# Editing a nanobody against a DUF371 protein

Our target is a DUF371 domain-containing protein from Ignisphaera aggregans: MPQQIHVEAYERLTARGHENIRALHRTTFELTKDSDVAIQGDCILGVKLDRAVADLSQEFRSAIKRDTAIVIIVLEVENLSDVVLARGSSRLTLEDHRRVVVRRSRFVGGETLAIESNKAARDIDRRLIEKLRSRDAEILVHIYVLDLGDVSTPTGLEGINLVKKL

Our starting binder is this nanobody: QVQLQESGGGLVQAGGSLRLSCAASGSGFSSYTMGWYRQAPGKQREFVAISPRSILAAAGSVKGRFTISRDNAKNTVYLQMNSLEPEDTAVYYCNVDYRIVDYWGQGTQVTVSA

In silico complex, binder last:
């Protein structure tokens, strides 16, 4: 019997692939509203993004702008998925209108969704990246925010269960 | 195209219960992301519960009160709402995502009176 988990907030983003996606960047990955992949775009996982960090709901912004926020990002392309674990931060501004960036470091720019990620572009499942090398490819991004302040409670366990079900 | 049929809304007194249902057409239902959002007048649509594949996740604000479930044989997602409060008053929307295309129900009004 599946057990329901509780999250502080949830957002879903969509984007498309592109034949020039390389996903080799060692410290970040990015989704962009731009329709093309430039030569410096080796962090890009998706183009024609539907909503950037500035477009996220107020509820989600409140949840992720906390130093205790735990962020789980599930990347889904067709029947493949990959899971990214990261942190929110009270320093997040979520002000950029074109991009979503996830970083391994603690650096925060206006486009930064999450920091201290366990994965950058080069760490994403290469089978998934290969499917993204087509302009017809579709990527679905599920973003769950949990709160570390509930770690001594079922919330921390719920995050583990979510990862196991993926 | 995916067609959605919602049911179960209405007027209820505080402390009462309602069960929302949303049936979806189409094959591959187990791959759908299905869920529930709500929108009160003058507010943004907010997340209530979501089920990508076999995962069941609900907002912390409805913990202990609302339960999402799905029946893949009937292509249906449910929202069991218990211990309803006046602040739960909203239009509740079924959401289905298939191949990154969003489908939304027409919405069903839930009104919780004091």
């Amino acid at each position: 019997m599946p057990q329901q988990i509780h999250v502080e907030a949830y957002e879903r983003l969509t984007a498309r692939g592109h034949e020039n996606i390389r996903a080799l960047h060692r410290t970040t990955f990015e989704l962009t509203k731009d329709s093309d992949v430039a030569i410096q775009g080796d962090c890009i996982l998706g183009v024609k993004l539907d909503r950037a960090v500035a477009d996220l709901s107020q509820e989600f912004r409140s949840a992720i702008k906390r130093d205790t926020a735990i962020v789980i990002i599930v990347l889904e392309v067709e029947n493949l998925s990959d899971v990214v674990l990261a942190r929110g931060s009270s320093r997040l501004t979520l002000e950029d209108h074109r991009r979503v960036v996830v970083r391994r470091s603690r650096f925060v720019g206006g486009e930064t969704l999450a920091i201290e990620s366990n994965k950058a572009a080069r760490d994403i499942d290469r089978r998934l990246i290969e499917k993204l090398r087509s302009r017809d490819a579709e990527i679905l991004v599920h973003i769950y925010v949990l709160d570390l302040g509930d770690v001594s409670t079922p919330t921390g366990l719920e995050g583990i269960n979510l990862v196991k079900k993926l | 195209q995916v067609q959605l049929q919602e049911s179960g809304g209405g007027l209820v007194q505080a402390g009462g219960s309602l069960r929302l249902s949303c049936a979806a057409s189409g094959s591959g239902f187990s791959s759908y992301t299905m869920g529930w959002y709500r929108q009160a007048p003058g507010k943004q649509r907010e997340f209530v519960a979501i089920s990508p594949r076999s995962i069941l996740a609900a907002a912390g604000s409805v913990k202990g009160r609302f339960t999402i479930s799905r029946d893949n044989a009937k292509n249906t997602v449910y929202l069991q709402m218990n211990s309803l409060e006046p602040e739960d008053t909203a239009v509740y929307y079924c959401n289905v995502d298939y191949r990154i295309v969003d489908y939304w129900g027409q919405g069903t009004q839930v009104t919780v009176s004091a």

We number each chain sequentially, without an antibody scheme. At the site, the binder's CDR2 pairs backbone to backbone with the target's strand at Ile5 and Val7, and also reaches the target's Tyr10, Glu76 and His142. CDR3 lies over the target's Arg12, Thr14, Glu138 and Leu140.

Every structure and binding change we discuss is a computational prediction, not an observation. Each mutant is made by editing the best binder so far, the running best, and is compared with it.

## Tryptophan at 57

We begin with tryptophan in place of Ala57, and computed binding goes down sharply. This CDR2 alanine rests against the target's Ile5, amid the backbone pairing. The mutant cannot be placed reliably on the target, so we can only infer that the large ring lacks room.

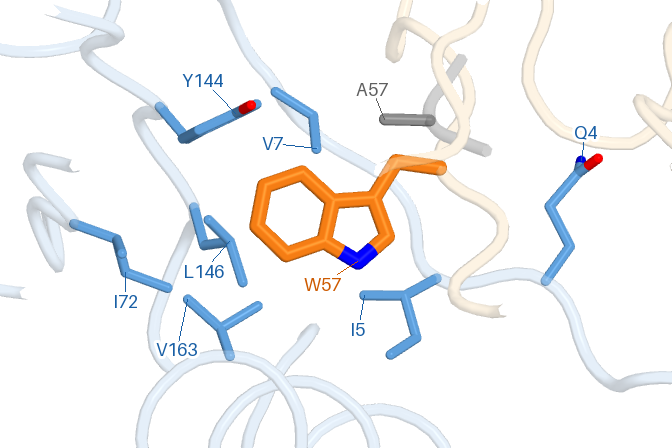
Tryptophan in place of Ala57 near the target's Ile5, Val7 and Tyr144, with the old side chain gray, the new one orange and target residues blue. Only one of the repeated predictions is pictured each time, with dashes for its possible hydrogen bonds; some don't hold up in repeat predictions, and the text doesn't count them.

## Glutamate at 100

With glutamate in place of Ile100, in CDR3, the predicted effect is strongly negative. Isoleucine lies against the target's Thr14, Glu138 and Leu140. Glutamate gains a salt bridge to the target's Arg16, but leaves Thr14 and Leu140 and puts negative charge beside Glu138. Lost packing and repulsion probably outweigh the bridge.

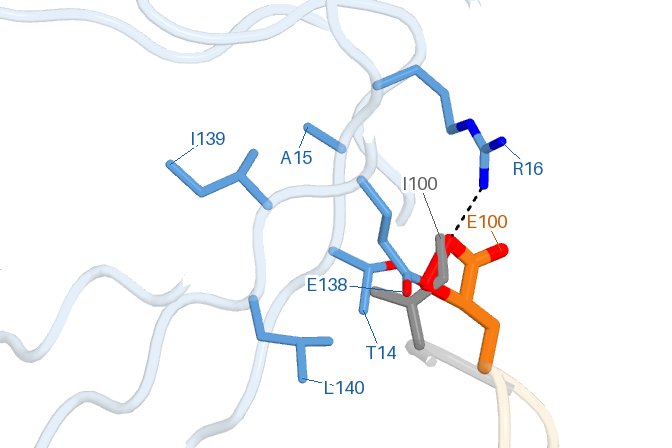
Glutamate in place of Ile100, with the target's Thr14, Arg16, Glu138 and Leu140.

## Lysine at 99

Next door, lysine in place of Arg99 scores level with the running best. Both positive side chains only graze the target's Glu138, which may explain the indifference, although the binder's Ile100 loses contact with the target's Leu140. We keep arginine.

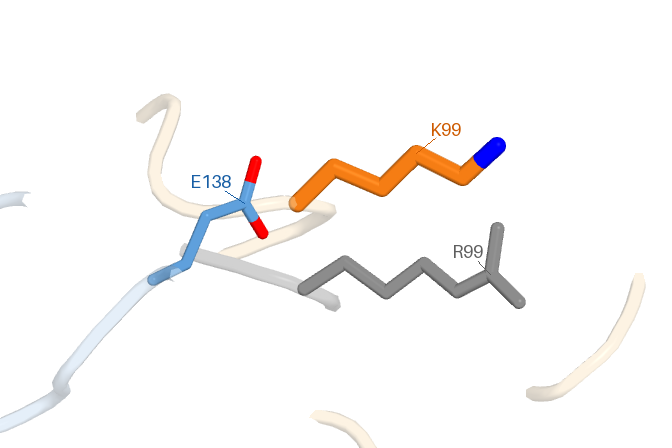
Lysine in place of Arg99, with the target's Glu138.

## Glutamate at 102

Glutamate in place of Asp102 is predicted to bind more tightly, and becomes the running best. Either acid at this CDR3 position forms a salt bridge with the target's Arg12, so the extra carbon may simply give a more comfortable reach. The binder's Phe47 also gains a backbone hydrogen bond to the target's Glu59.

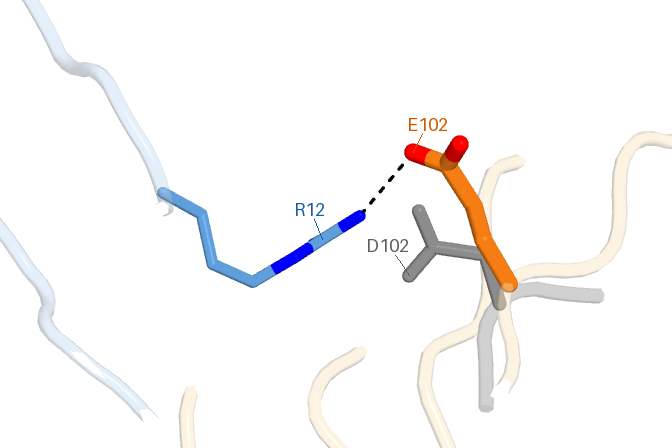
Glutamate in place of Asp102, with the target's Arg12.

## Asparagine at 33, isoleucine at 58

Now take asparagine in place of Thr33 and isoleucine in place of Ala58. This mutant scores far below the running best. In CDR1, asparagine settles against the target's His142, which threonine only brushes. Isoleucine preserves the backbone pairing and adds contact with the target's His6. The binder's Phe47 loses its new hydrogen bond, but the contacts hardly explain such a drop, and we cannot blame either edit alone.

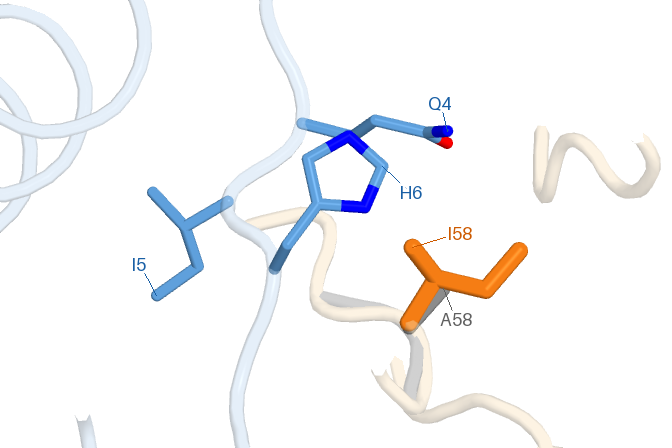
Isoleucine in place of Ala58, with the target's Gln4, Ile5 and His6.

## Glutamine at 53

Put glutamine in place of Arg53, in CDR2, and computed binding goes down steeply. Arginine makes a salt bridge to the target's Glu76 and a hydrogen bond to its Glu78 backbone. Neutral glutamine hydrogen-bonds to Glu76 but loses both those links, and the binder's Ile55 leaves the target's Leu162. In this version of the loop, those anchors appear to matter.

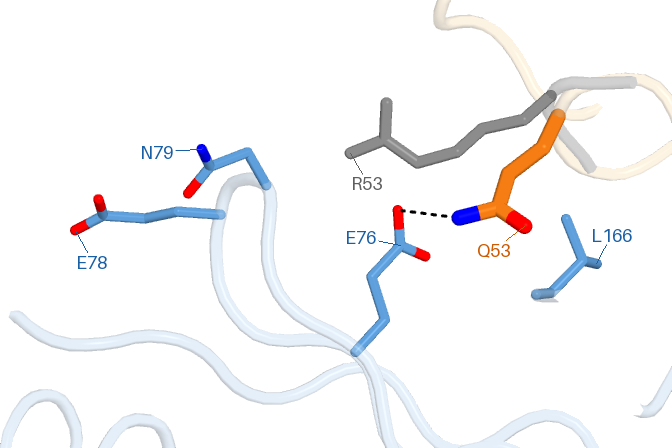
Glutamine in place of Arg53, with the target's Glu76 and Glu78.

## Lysine at 52

Lysine in place of Pro52 is greatly inferior by the score. It retains proline's contact with the target's His142 and adds a salt bridge to the target's Glu76. However, the binder's Arg53 loses its bond to the target's Glu78 backbone, and Phe47 its bond to Glu59. A long side chain here may unsettle the loop.

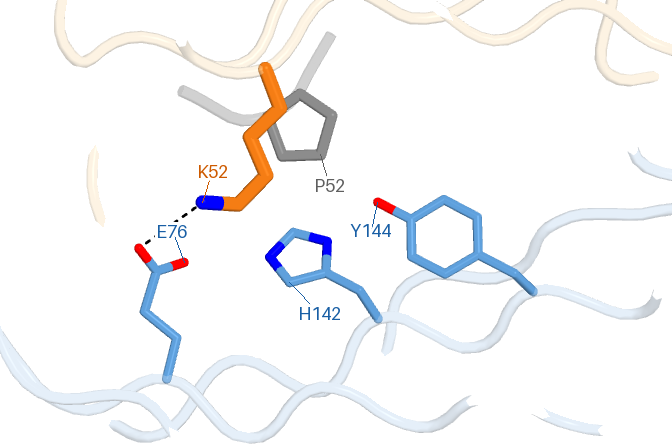
Lysine in place of Pro52, with the target's Glu76, His142 and Tyr144.

## Aspartate at 52, valine at 54

For aspartate in place of Pro52 together with valine in place of Ser54, the predicted effect is positive, and we carry both forward. Aspartate stays against the target's His142 and hydrogen-bonds to its Tyr144. Serine has no lasting contact, whereas valine meets the target's nonpolar Val74 and Val83. The binder's Ile50, Arg53 and Ile55 gain packing too.

Meanwhile, the binder's Asn95 and Glu102 release the target's Arg12, and Phe47 loses its hydrogen bond. A better seated CDR2 seems to compensate, though the credit belongs to the pair.

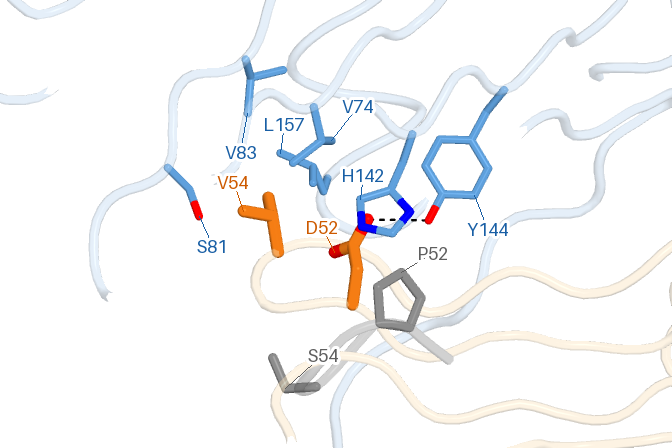
Aspartate in place of Pro52 and valine in place of Ser54, with the target's Val74, Val83, His142 and Tyr144.

## Arginine at 33, valine at 55

A mutant with arginine in place of Thr33 and valine in place of Ile55 is predicted to bind more weakly. Threonine by now hydrogen-bonds to the target's His142. Arginine bonds to the target's Tyr10 instead and brings positive charge near its Arg12. The shorter valine keeps the target's Ile5 and Tyr144 but misses Val74. Either repulsion or lost contact could be responsible.

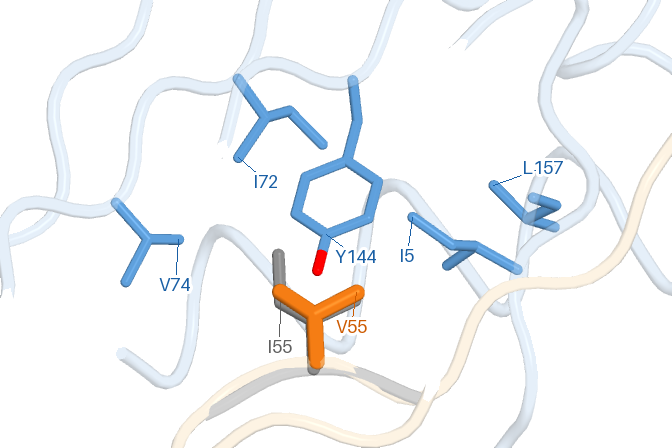
Valine in place of Ile55, with the target's Ile5, Val74 and Tyr144.

## Proline at 52, glutamate at 54

With proline in place of Asp52 and glutamate in place of Val54, computed binding goes down. Proline cannot make the hydrogen bond to the target's Tyr144, and glutamate finds no stable partner where valine meets the target's Val74 and Val83. The neighbors' added packing vanishes too. A charge probably suits this nonpolar patch poorly, but the edits are not separated.

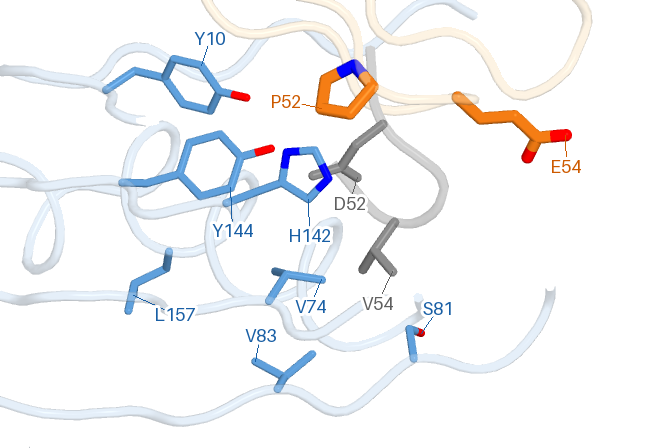
Proline in place of Asp52 and glutamate in place of Val54, with the target's Val74, Val83 and Tyr144.

## Tyrosine at 52

Tyrosine in place of Asp52 scores far below the running best. It trades the hydrogen bond to the target's Tyr144 for one to Glu76, while the binder's Arg53 loses the target's Glu78 and Asn79. As with lysine, a large residue here seems to displace its neighbor.

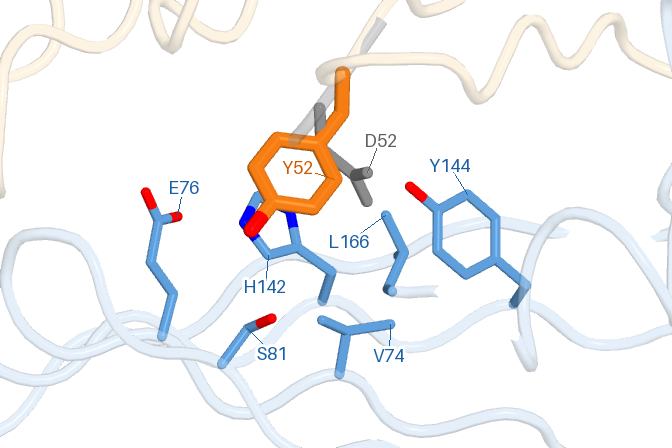
Tyrosine in place of Asp52, with the target's Glu76, His142 and Tyr144.

## Asparagine at 32

In CDR1, asparagine in place of Tyr32 leaves computed binding essentially unchanged. Tyrosine only skims the target's Glu76 and Glu78. Asparagine hydrogen-bonds to Glu76, but the binder's Arg53 loses its bonds to both. Gain and loss may cancel, and we keep tyrosine.

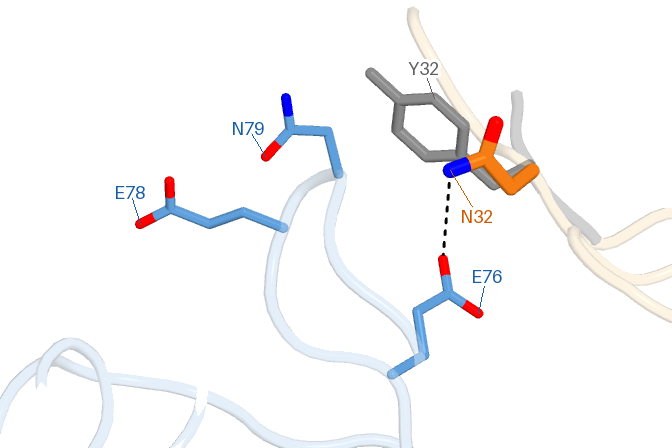
Asparagine in place of Tyr32, with the target's Glu76 and Glu78.

## Lysine at 54, leucine at 97

Lysine in place of Val54, combined with leucine in place of Asp97, is inferior by the score. Lysine touches the target's Val83 but loses Val74. In CDR3, leucine keeps aspartate's packing against the target's Arg12 and Leu140 without its salt bridge, while the binder's Asn95 and Glu102 regain Arg12. Charge at 54 is again a suspect, though leucine may contribute.

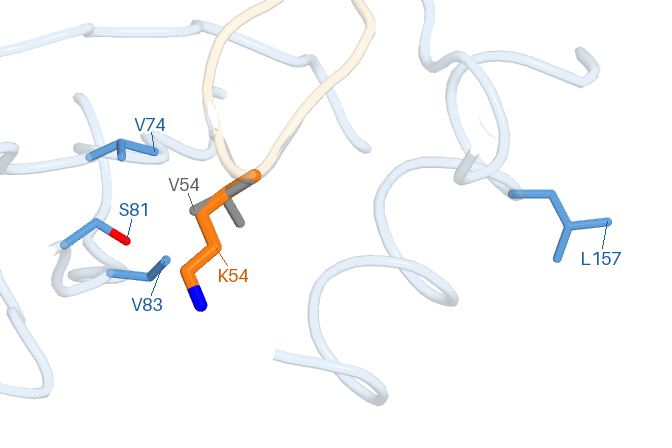
Lysine in place of Val54, with the target's Val74 and Val83.

## Glycine at 97

The predicted effect of glycine in place of Asp97 is negative. Without a side chain, this position loses both the salt bridge to the target's Arg12 and the packing on Arg12 and Leu140. The binder's Ile100 also loses a backbone hydrogen bond to Arg12. Apparently this space needs filling.

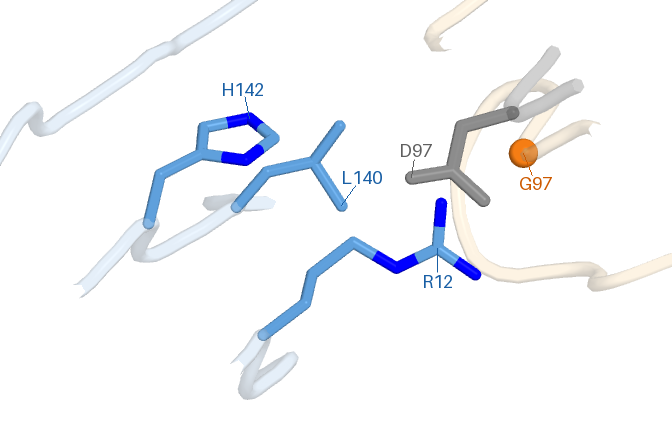
Glycine in place of Asp97, with the target's Arg12 and Leu140.

## Glutamine at 53, valine at 97

With glutamine in place of Arg53 and valine in place of Asp97, computed binding goes up, giving a new running best. Glutamine gives up the salt bridge to the target's Glu76 but makes a backbone hydrogen bond with it, retains the bond to the target's Glu78 backbone, and adds packing on its Ser81. Valine covers the target's Arg12 and Leu140, and although aspartate's bridge goes, the binder's Asn95 and Glu102 reconnect with Arg12. One possible cost is that the binder's Asp52 now sits near the like-charged Glu76.

Remember that glutamine alone scored far lower earlier. The intervening edits at 52 and 54 may let it sit differently, or valine may supply the gain; we cannot tell.

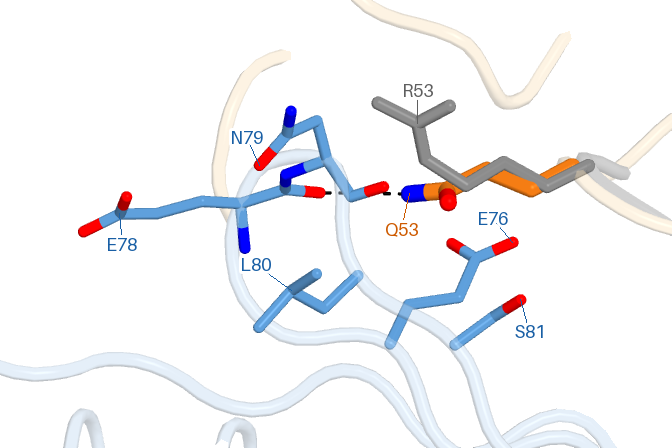
Glutamine in place of Arg53, with the target's Glu76, Glu78, Asn79 and Ser81.

## Valine at 55

Valine in place of Ile55, this time alone, scores about the same as the running best, so isoleucine stays. Valine again loses the target's Val74 and keeps Ile5 and Tyr144. That contact looks dispensable, which points toward Arg33 in the earlier double mutant, although the background differs.

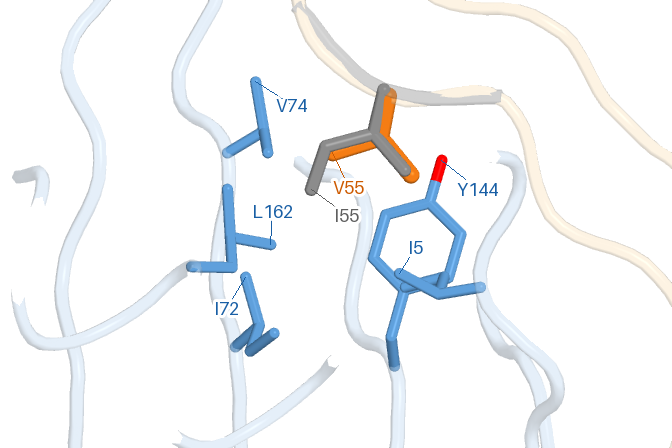
Valine in place of Ile55, with the target's Ile5, Val74 and Tyr144.

## The resulting design

Our best design carries Asp52, Gln53, Val54, Val97 and Glu102. It is predicted to bind far more tightly than the start, with a confidently modelled interface.

Here is its sequence: QVQLQESGGGLVQAGGSLRLSCAASGSGFSSYTMGWYRQAPGKQREFVAISDQVILAAAGSVKGRFTISRDNAKNTVYLQMNSLEPEDTAVYYCNVVYRIVEYWGQGTQVTVSA

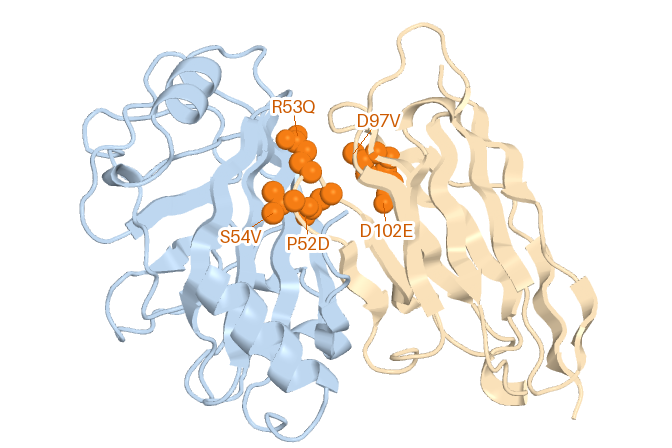
The whole final complex, with the target pale blue, the binder pale orange and side chains that differ from the start as orange spheres.

So what does this target want? The predictions favor a binder whose residues 56 to 60 pair with the strand at the target's Ile5 and Val7, with a small side chain at 57. In the same loop, they favor compact aspartate at 52, bonding to the target's Tyr144, together with valine at 54 on its Val74 and Val83. Isoleucine or valine serves at 55. Position 53 does best when it holds the target's Glu76 and Glu78, with the choice of arginine or glutamine depending on the other edits.

In CDR3, the predictions favor glutamate at 102 for the target's Arg12, a side chain at 97 covering Arg12 and Leu140, and nonpolar isoleucine at 100. They argue against bulk at 52 or 57, glycine at 97 and an acid at 100, and, less certainly, against charge at 54 or replacing Thr33.